# Reshaping a nanobody's loops against a PadR regulator

The target was a transcription regulator containing a PadR N-terminal domain: MNTENTKAQMRKGILEFCILSLISKKEMYVSDLMEALKSGALDVVEGTLYPLLTRLKNTELLTYRWEESTGGPPRKYYSITPKGIEFLNELKTTWNQLTDAVNKITNPS

The starting binder was a nanobody (VHH): QLQLVESGGGLVQAGGSMRLSCAASRNIDFYAMGWHRQAPGKQRELVAKIIADSLDYADSVKGRFTISRDNTKNTVYLQMNSLKVEDTAVYYCAAGGVSGEWSYWGQGTQVTVSS

Structure prediction before any mutation:
Amino acid sequence: MNTENTKAQMRKGILEFCILSLISKKEMYVSDLMEALKSGALDVVEGTLYPLLTRLKNTELLTYRWEESTGGPPRKYYSITPKGIEFLNELKTTWNQLTDAVNKITNPS
Amino acid sequence: QLQLVESGGGLVQAGGSMRLSCAASRNIDFYAMGWHRQAPGKQRELVAKIIADSLDYADSVKGRFTISRDNTKNTVYLQMNSLKVEDTAVYYCAAGGVSGEWSYWGQGTQVTVSS
């Protein structure tokens, strides 16, 4: 089993939670989101990010509008939906429970 | 479904202080939370908003009002100091998102400032 593939699979479920959390604070272009994820030490490439955004949009947790760009094609500007905010708040509770369980199981004490 | 209940309103003399509370029925960590007010015959206006650590206030209340939240208690507060008669209104707690849509509202609490 490839170590890099295993790391990628572990991060995939967490990335959606992180994406929703970031966009809940302010609307974002994809470039803003990539920079925010990099700042949190979850550096990702567009090839990983776009499928996640598509799934979050298709499940109605995110939406976007096209915005004019001063030197290129219009860019997608993502917003979290009311459904997305509700889902994110439920995920926070689940995340806390999961991290507590994982820490108890994996800590060598 | 998220429910919001305001408390702490009442009668206060001009120059006085009052603290409003908004109890939420569920986790509010990722909601934008805001206080709005509506005076008789006027449109409802945003008074204070908190999104994560970012605070925003109407110009008419800057320096006098402070919004805060305690996510462990699912509660939002509005501390109102140096109250003026013009602050008399029904105050509403609201929850929503960063794009300014307010999806959930409380029933409101009356604040009356007497001269």

All structures and binding effects described here were computed, and none was measured. Residues are numbered sequentially along each chain, without an antibody numbering scheme.

The site spanned two target helices, one carrying Ile23 to Lys25 and the other Pro82 to Lys92, plus adjoining loops and a strand at Ser79 and Ile80. At the start, the binder's CDR1 loop met mainly the second helix through Asn27, Asp29, Phe30 and Tyr31, while Val98 in CDR3 rested against target Lys25.

## Trial 1: A52G

What A52G did to predicted binding was weaken it. Binder Ala52, in CDR2, had no lasting target contact, yet with glycine there the complex could not be modelled reliably. The contacts don't explain the loss. The starting design stayed.

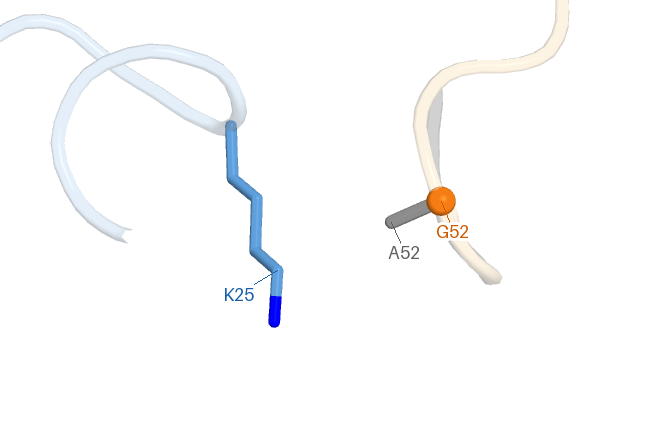
A52G overlaid on the earlier pose near target Lys25, with the old side chain gray, the new one orange and target residues blue. In every panel, a dashed line is a polar contact in that particular model; the description keeps to bonds found in a majority of the models.

## Trial 2: I28V and F30I

Against the starting design, I28V with F30I was predicted to bind worse. In CDR1, Ile28 had only grazed target Asn89, whereas Phe30 had nestled against target Ser21, Leu88, Asn89 and Lys92. The variant had no dependable pose and was dropped. Losing the aromatic ring is a plausible cause, but neither change was tested alone.

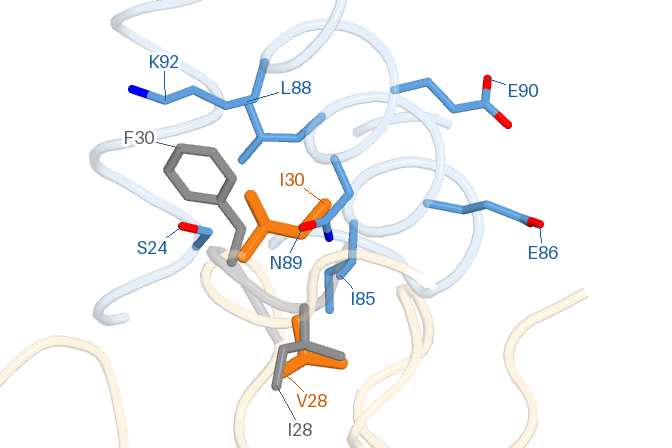
I28V and F30I overlaid on the earlier pose near target Leu88, Asn89 and Lys92.

## Trial 3: A52G and V98S

Introduced into the starting design, A52G and V98S produced a predicted gain in binding, and both were kept. Binder Gly52 merely brushed target Lys25. Where Val98 had leaned on that lysine, Ser98 hydrogen-bonded to the backbone of target Ile23 and Ile80, packed against Ser24, and paired its own backbone with Ile80.

CDR1 shifted too. Asp29 gained a salt bridge to target Lys92, Phe30 traded target Ser21 for Ser24 and Ile85, and two hydrogen bonds to target Asn89 disappeared. Since A52G alone had hurt, the gain points to serine, whose small hydroxyl group can satisfy exposed backbone.

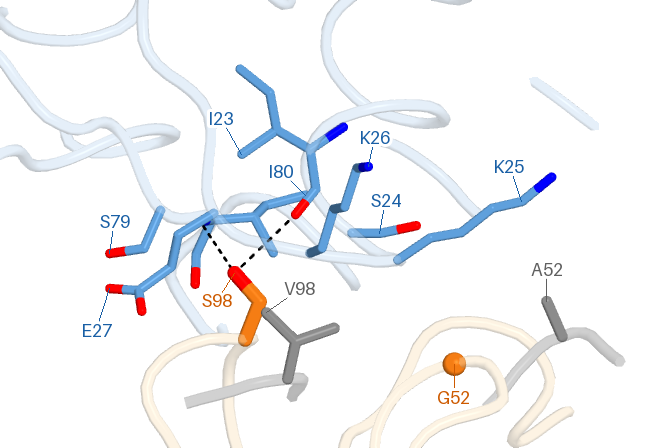
V98S and A52G with target Ile23, Ser24, Lys25 and Ile80.

## Trial 4: S98K and E101L

S98K with E101L greatly weakened predicted binding and was discarded. Binder Ser98 had bonded to the target backbone and Glu101 had grazed target Pro82, but the variant gave no reliable pose. Lysine may be too long for the serine's niche, though the leucine could also have contributed.

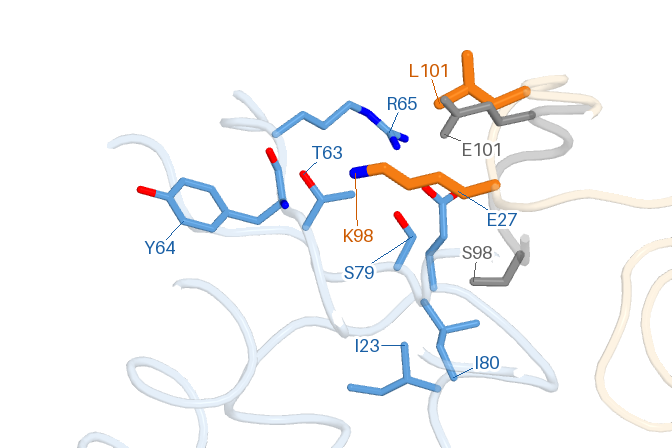
S98K and E101L overlaid on the earlier pose near target Ile23, Ser79 and Ile80.

## Trial 5: S99G

Compared with the best design so far, S99G was predicted to bind better and was carried forward. Binder Ser99 had lightly touched target Glu27 and Ser79, and glycine added only a faint contact with Ile80. Its flexible backbone may have helped neighboring Ser98 settle, although the contacts say little.

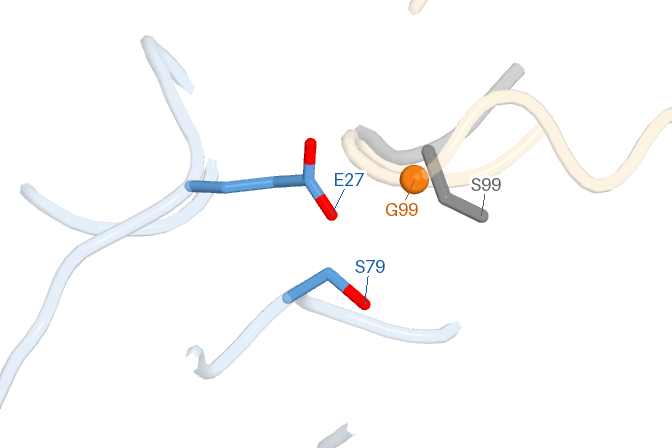
S99G beside target Glu27 and Ser79.

## Trial 6: D29E and I51T

Added to the best design so far, D29E and I51T brought a gain in computed binding, and both stayed. Binder Glu29 kept the salt bridge to target Lys92 with a longer side chain. In CDR2, Thr51 skimmed target Ser24, Lys25 and Lys26, as isoleucine had. With such similar contacts, neither change can claim the credit.

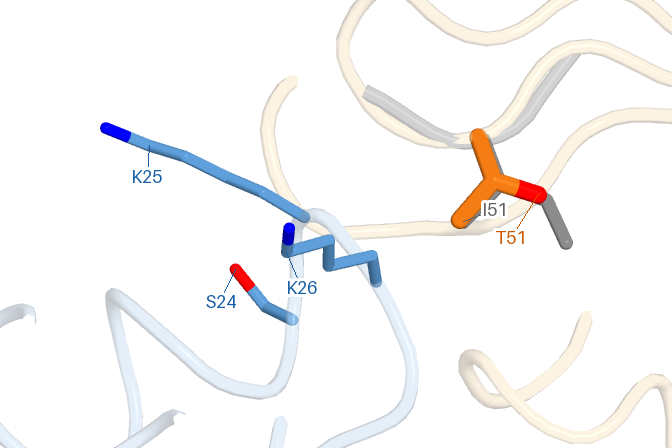
I51T beside target Ser24, Lys25 and Lys26.

## Trial 7: S98V

What S98V did to predicted binding was weaken it sharply, so serine stayed. The valine rested on target Lys26, the hydrogen bonds to Ile23 and Ile80 vanished, and binder Phe30 lost target Ile85. Valine has no hydroxyl, and this single change supports the idea that the niche rewards a small hydrogen-bonding side chain.

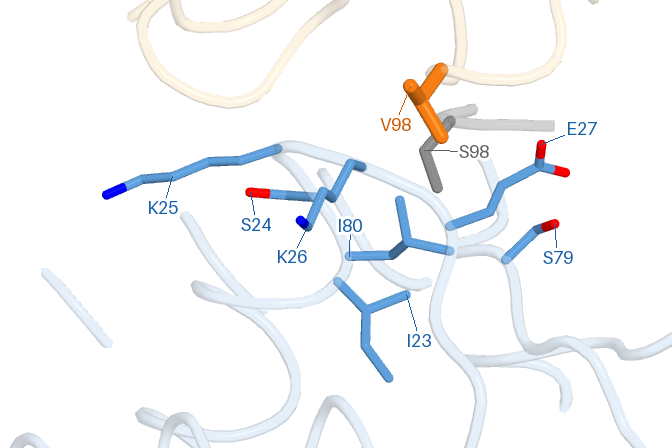
S98V among target Ile23, Ser24, Lys26 and Ile80.

## Trial 8: G52W and E101T

Against the best design so far, G52W with E101T came out far worse in the prediction and was dropped. Binder Trp52 packed against target Lys25, while Thr101 gave up glutamate's light contacts with target Thr63 and Ser79 through Pro82. Binder Tyr104 gained target Pro82, but Ser98 lost its packing against target Ser24. Either change might have unsettled CDR3.

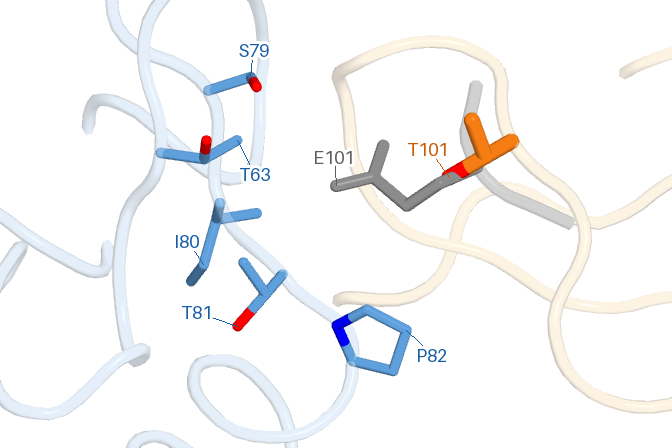
E101T near target Thr63 and Ser79 through Pro82.

## Trial 9: G96L

Introduced into the best design so far, G96L produced a large predicted loss of binding and was rejected. Gly96 in CDR3 had sat just within reach of target Pro82 and Ile85, and leucine left no trustworthy pose. The loop probably needs either glycine's small size or its backbone freedom here.

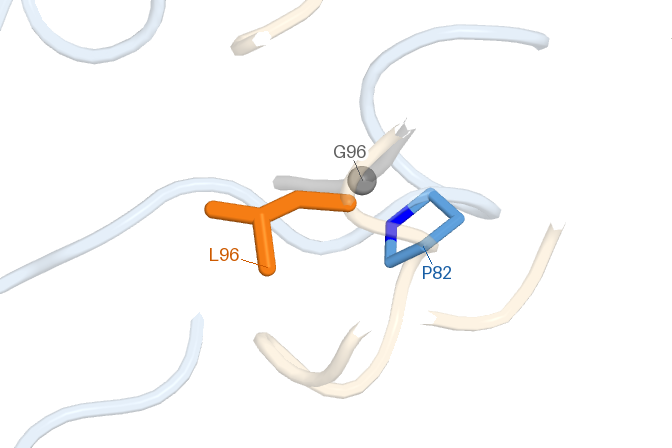
G96L overlaid on the earlier pose near target Pro82.

## Trial 10: E29R and F30L

E29R and F30L together severely weakened modelled binding, and neither was kept. Binder Glu29 had paired with target Lys92, and Phe30 had spanned both target helices, from Ser24 to Ile85, Leu88, Asn89 and Lys92. The variant could not be placed with confidence. Charge repulsion, the missing ring or both could be responsible.

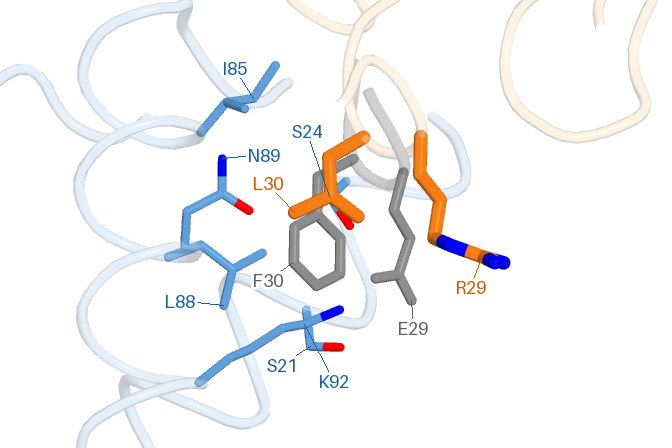
F30L and E29R with target Ser24, Leu88, Asn89 and Lys92.

## Trial 11: S54R and E101R

Relative to the best design so far, S54R with E101R was predicted to bind far worse and was set aside. Binder Ser54 had made no persistent contact, and Glu101 had only skirted the target strand and Pro82. No convincing pose emerged. Extra positive charge may suit this lysine-rich site poorly, but the contacts don't settle it.

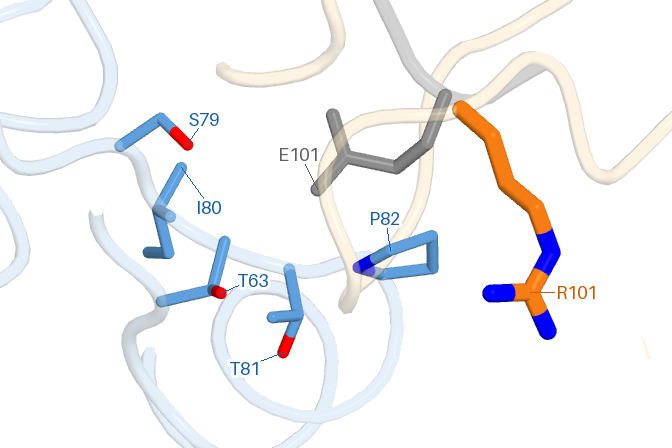
E101R overlaid on the earlier pose near target Thr63 and Ser79 through Pro82.

## Trial 12: Y31W

Placed in the best design so far, Y31W produced a predicted gain in binding and was kept. Binder Tyr31 had rested on target Ile85, whereas tryptophan covered Pro82, Ile85 and Glu86. Binder Arg26 also gained a salt bridge to target Glu86, although Phe30 let go of target Ile85. The larger ring seems to fit this helix face more fully.

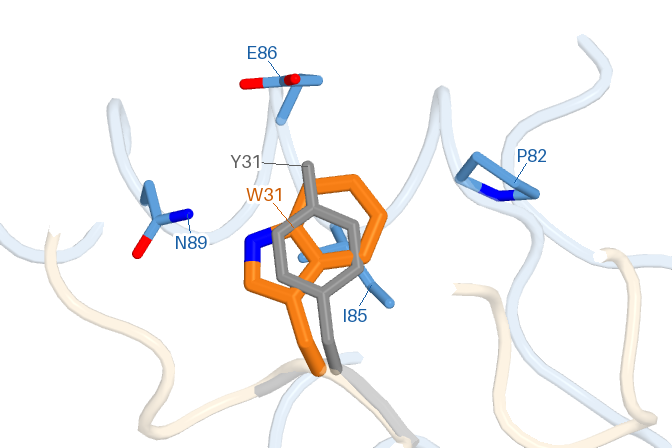
Y31W with target Pro82, Ile85, Glu86 and Asn89.

## Trial 13: G52P and E101R

The effect of G52P with E101R was to weaken predicted binding greatly, and both were dropped. Binder Pro52 pressed against target Lys25, displacing a contact Thr51 had by then formed. Binder Arg101 lost the packing glutamate had developed against target Pro82, and Ser98 slipped off target Ser24. A stiffer CDR2 and the charge reversal are both plausible causes.

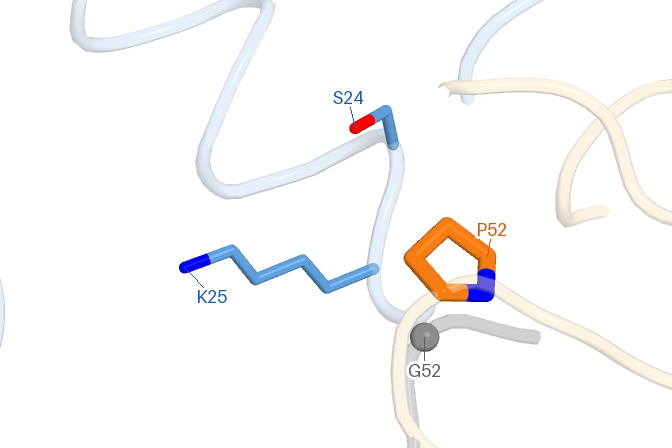
G52P beside target Ser24 and Lys25.

## Trial 14: G97V

Against the best design so far, G97V was predicted to bind worse, so glycine stayed. Valine turned faint contacts with target Ile80, Thr81, Pro82 and Ile85 into firm packing. However, binder Phe30 lost its packing against target Ser24 and Asn89, and Ser98 lost its hydrogen bond to target Ile23. The added bulk apparently wedged more valuable contacts apart.

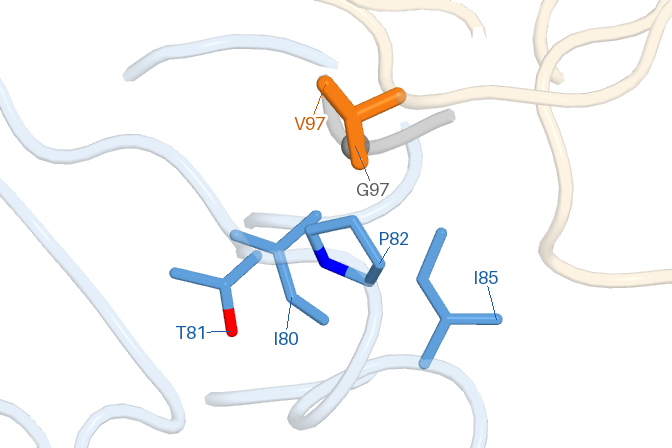
G97V with target Ile80, Thr81, Pro82 and Ile85.

## Trial 15: E29W

Introduced into the best design so far, E29W produced a loss in computed binding and was discarded. The salt bridge to target Lys92 disappeared, and tryptophan found no stable contact in exchange. This suggests that complementary charge matters more here than hydrophobic area.

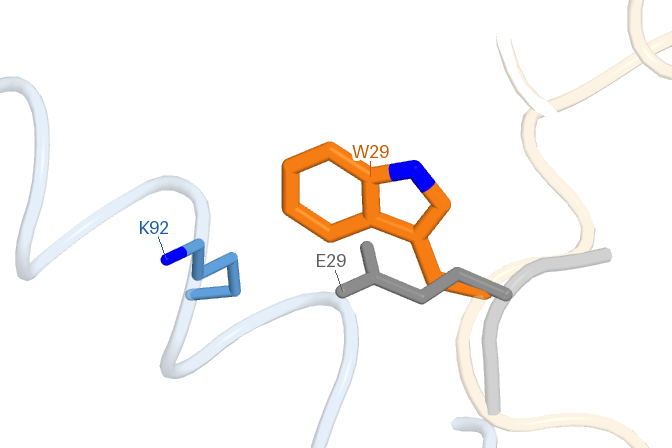
E29W near target Lys92.

## Trial 16: G96D and G99A

What G96D and G99A did to predicted binding was weaken it drastically, so both glycines stayed. Binder Gly96 had grazed target Ile85, and Gly99 had brushed target Glu27, Ser79 and Ile80. The variant lacked a credible pose. Either new side chain could have distorted the loop around binder Ser98.

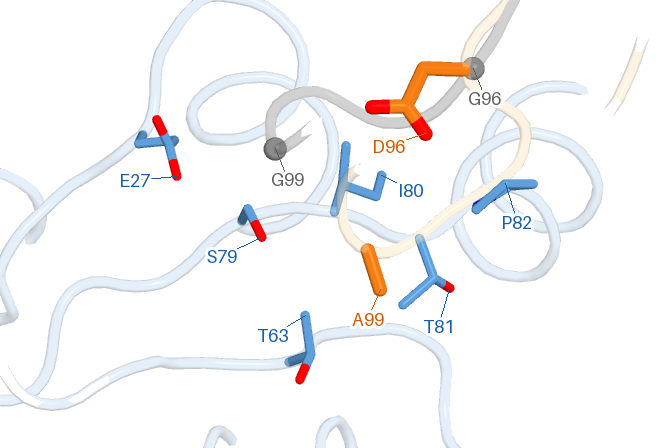
G99A and G96D overlaid on the earlier pose near target Glu27, Ser79, Ile80 and Pro82.

## Trial 17: S98Q and E101R

Compared with the best design so far, S98Q with E101R was predicted to bind far worse and was dropped. Binder Gln98 hydrogen-bonded to the backbone of target Ile23, Ser24 and Ile80 and packed against Glu27, Ser79 and Ile80, but lacked serine's backbone-to-backbone bond. Binder Arg101 and Ser103 lost their hold on target Pro82, as did Thr51 on target Lys25. The cost cannot be assigned to either change alone.

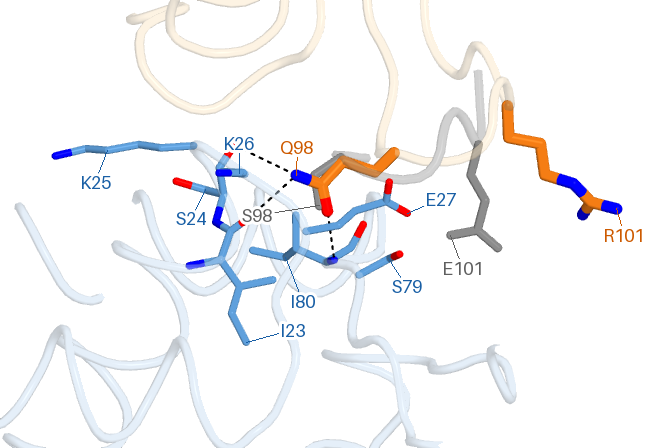
S98Q and E101R with target Ile23, Ser24, Glu27, Ser79 and Ile80.

## What this target wants from a binder

The best design overall came from trial 12. It carried D29E, Y31W, I51T, A52G, V98S and S99G, had a confidently modelled interface, and was predicted to bind far better than the start.

Its sequence was: QLQLVESGGGLVQAGGSMRLSCAASRNIEFWAMGWHRQAPGKQRELVAKITGDSLDYADSVKGRFTISRDNTKNTVYLQMNSLKVEDTAVYYCAAGGSGGEWSYWGQGTQVTVSS

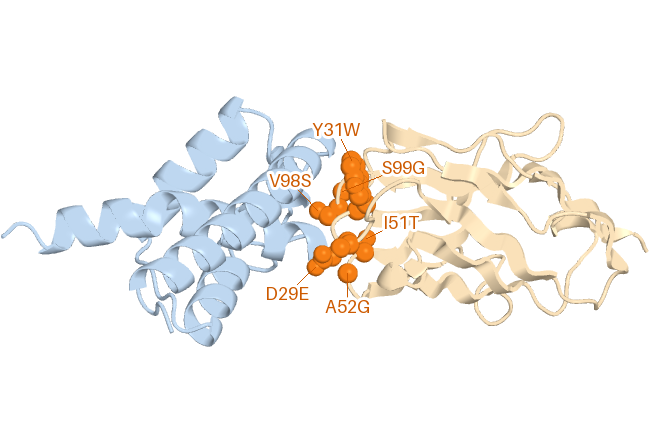
The final complex, with the target pale blue, the binder pale orange and side chains that differ from the start as orange spheres.

In CDR1, the predictions favor an acidic residue at 29 facing target Lys92, phenylalanine at 30 across the two helices, and tryptophan at 31 over target Pro82, Ile85 and Glu86. In CDR3, they favor serine at 98, bonded to the backbone of target Ile23 and Ile80, with glycines at 96, 97 and 99. Around this core, binder Arg26 and Tyr104 engaged target Glu86, binder Glu101 and Ser103 rested on target Pro82, and binder Thr51 met target Lys25.

The predictions disfavor bulk at binder positions 96 and 97, valine at 98, and trading the acid at 29 for tryptophan. Every variant that replaced binder Phe30 or Glu101 also fared worse, though always alongside another change. Added packing tended not to pay when it disturbed the contacts of Phe30 or Ser98.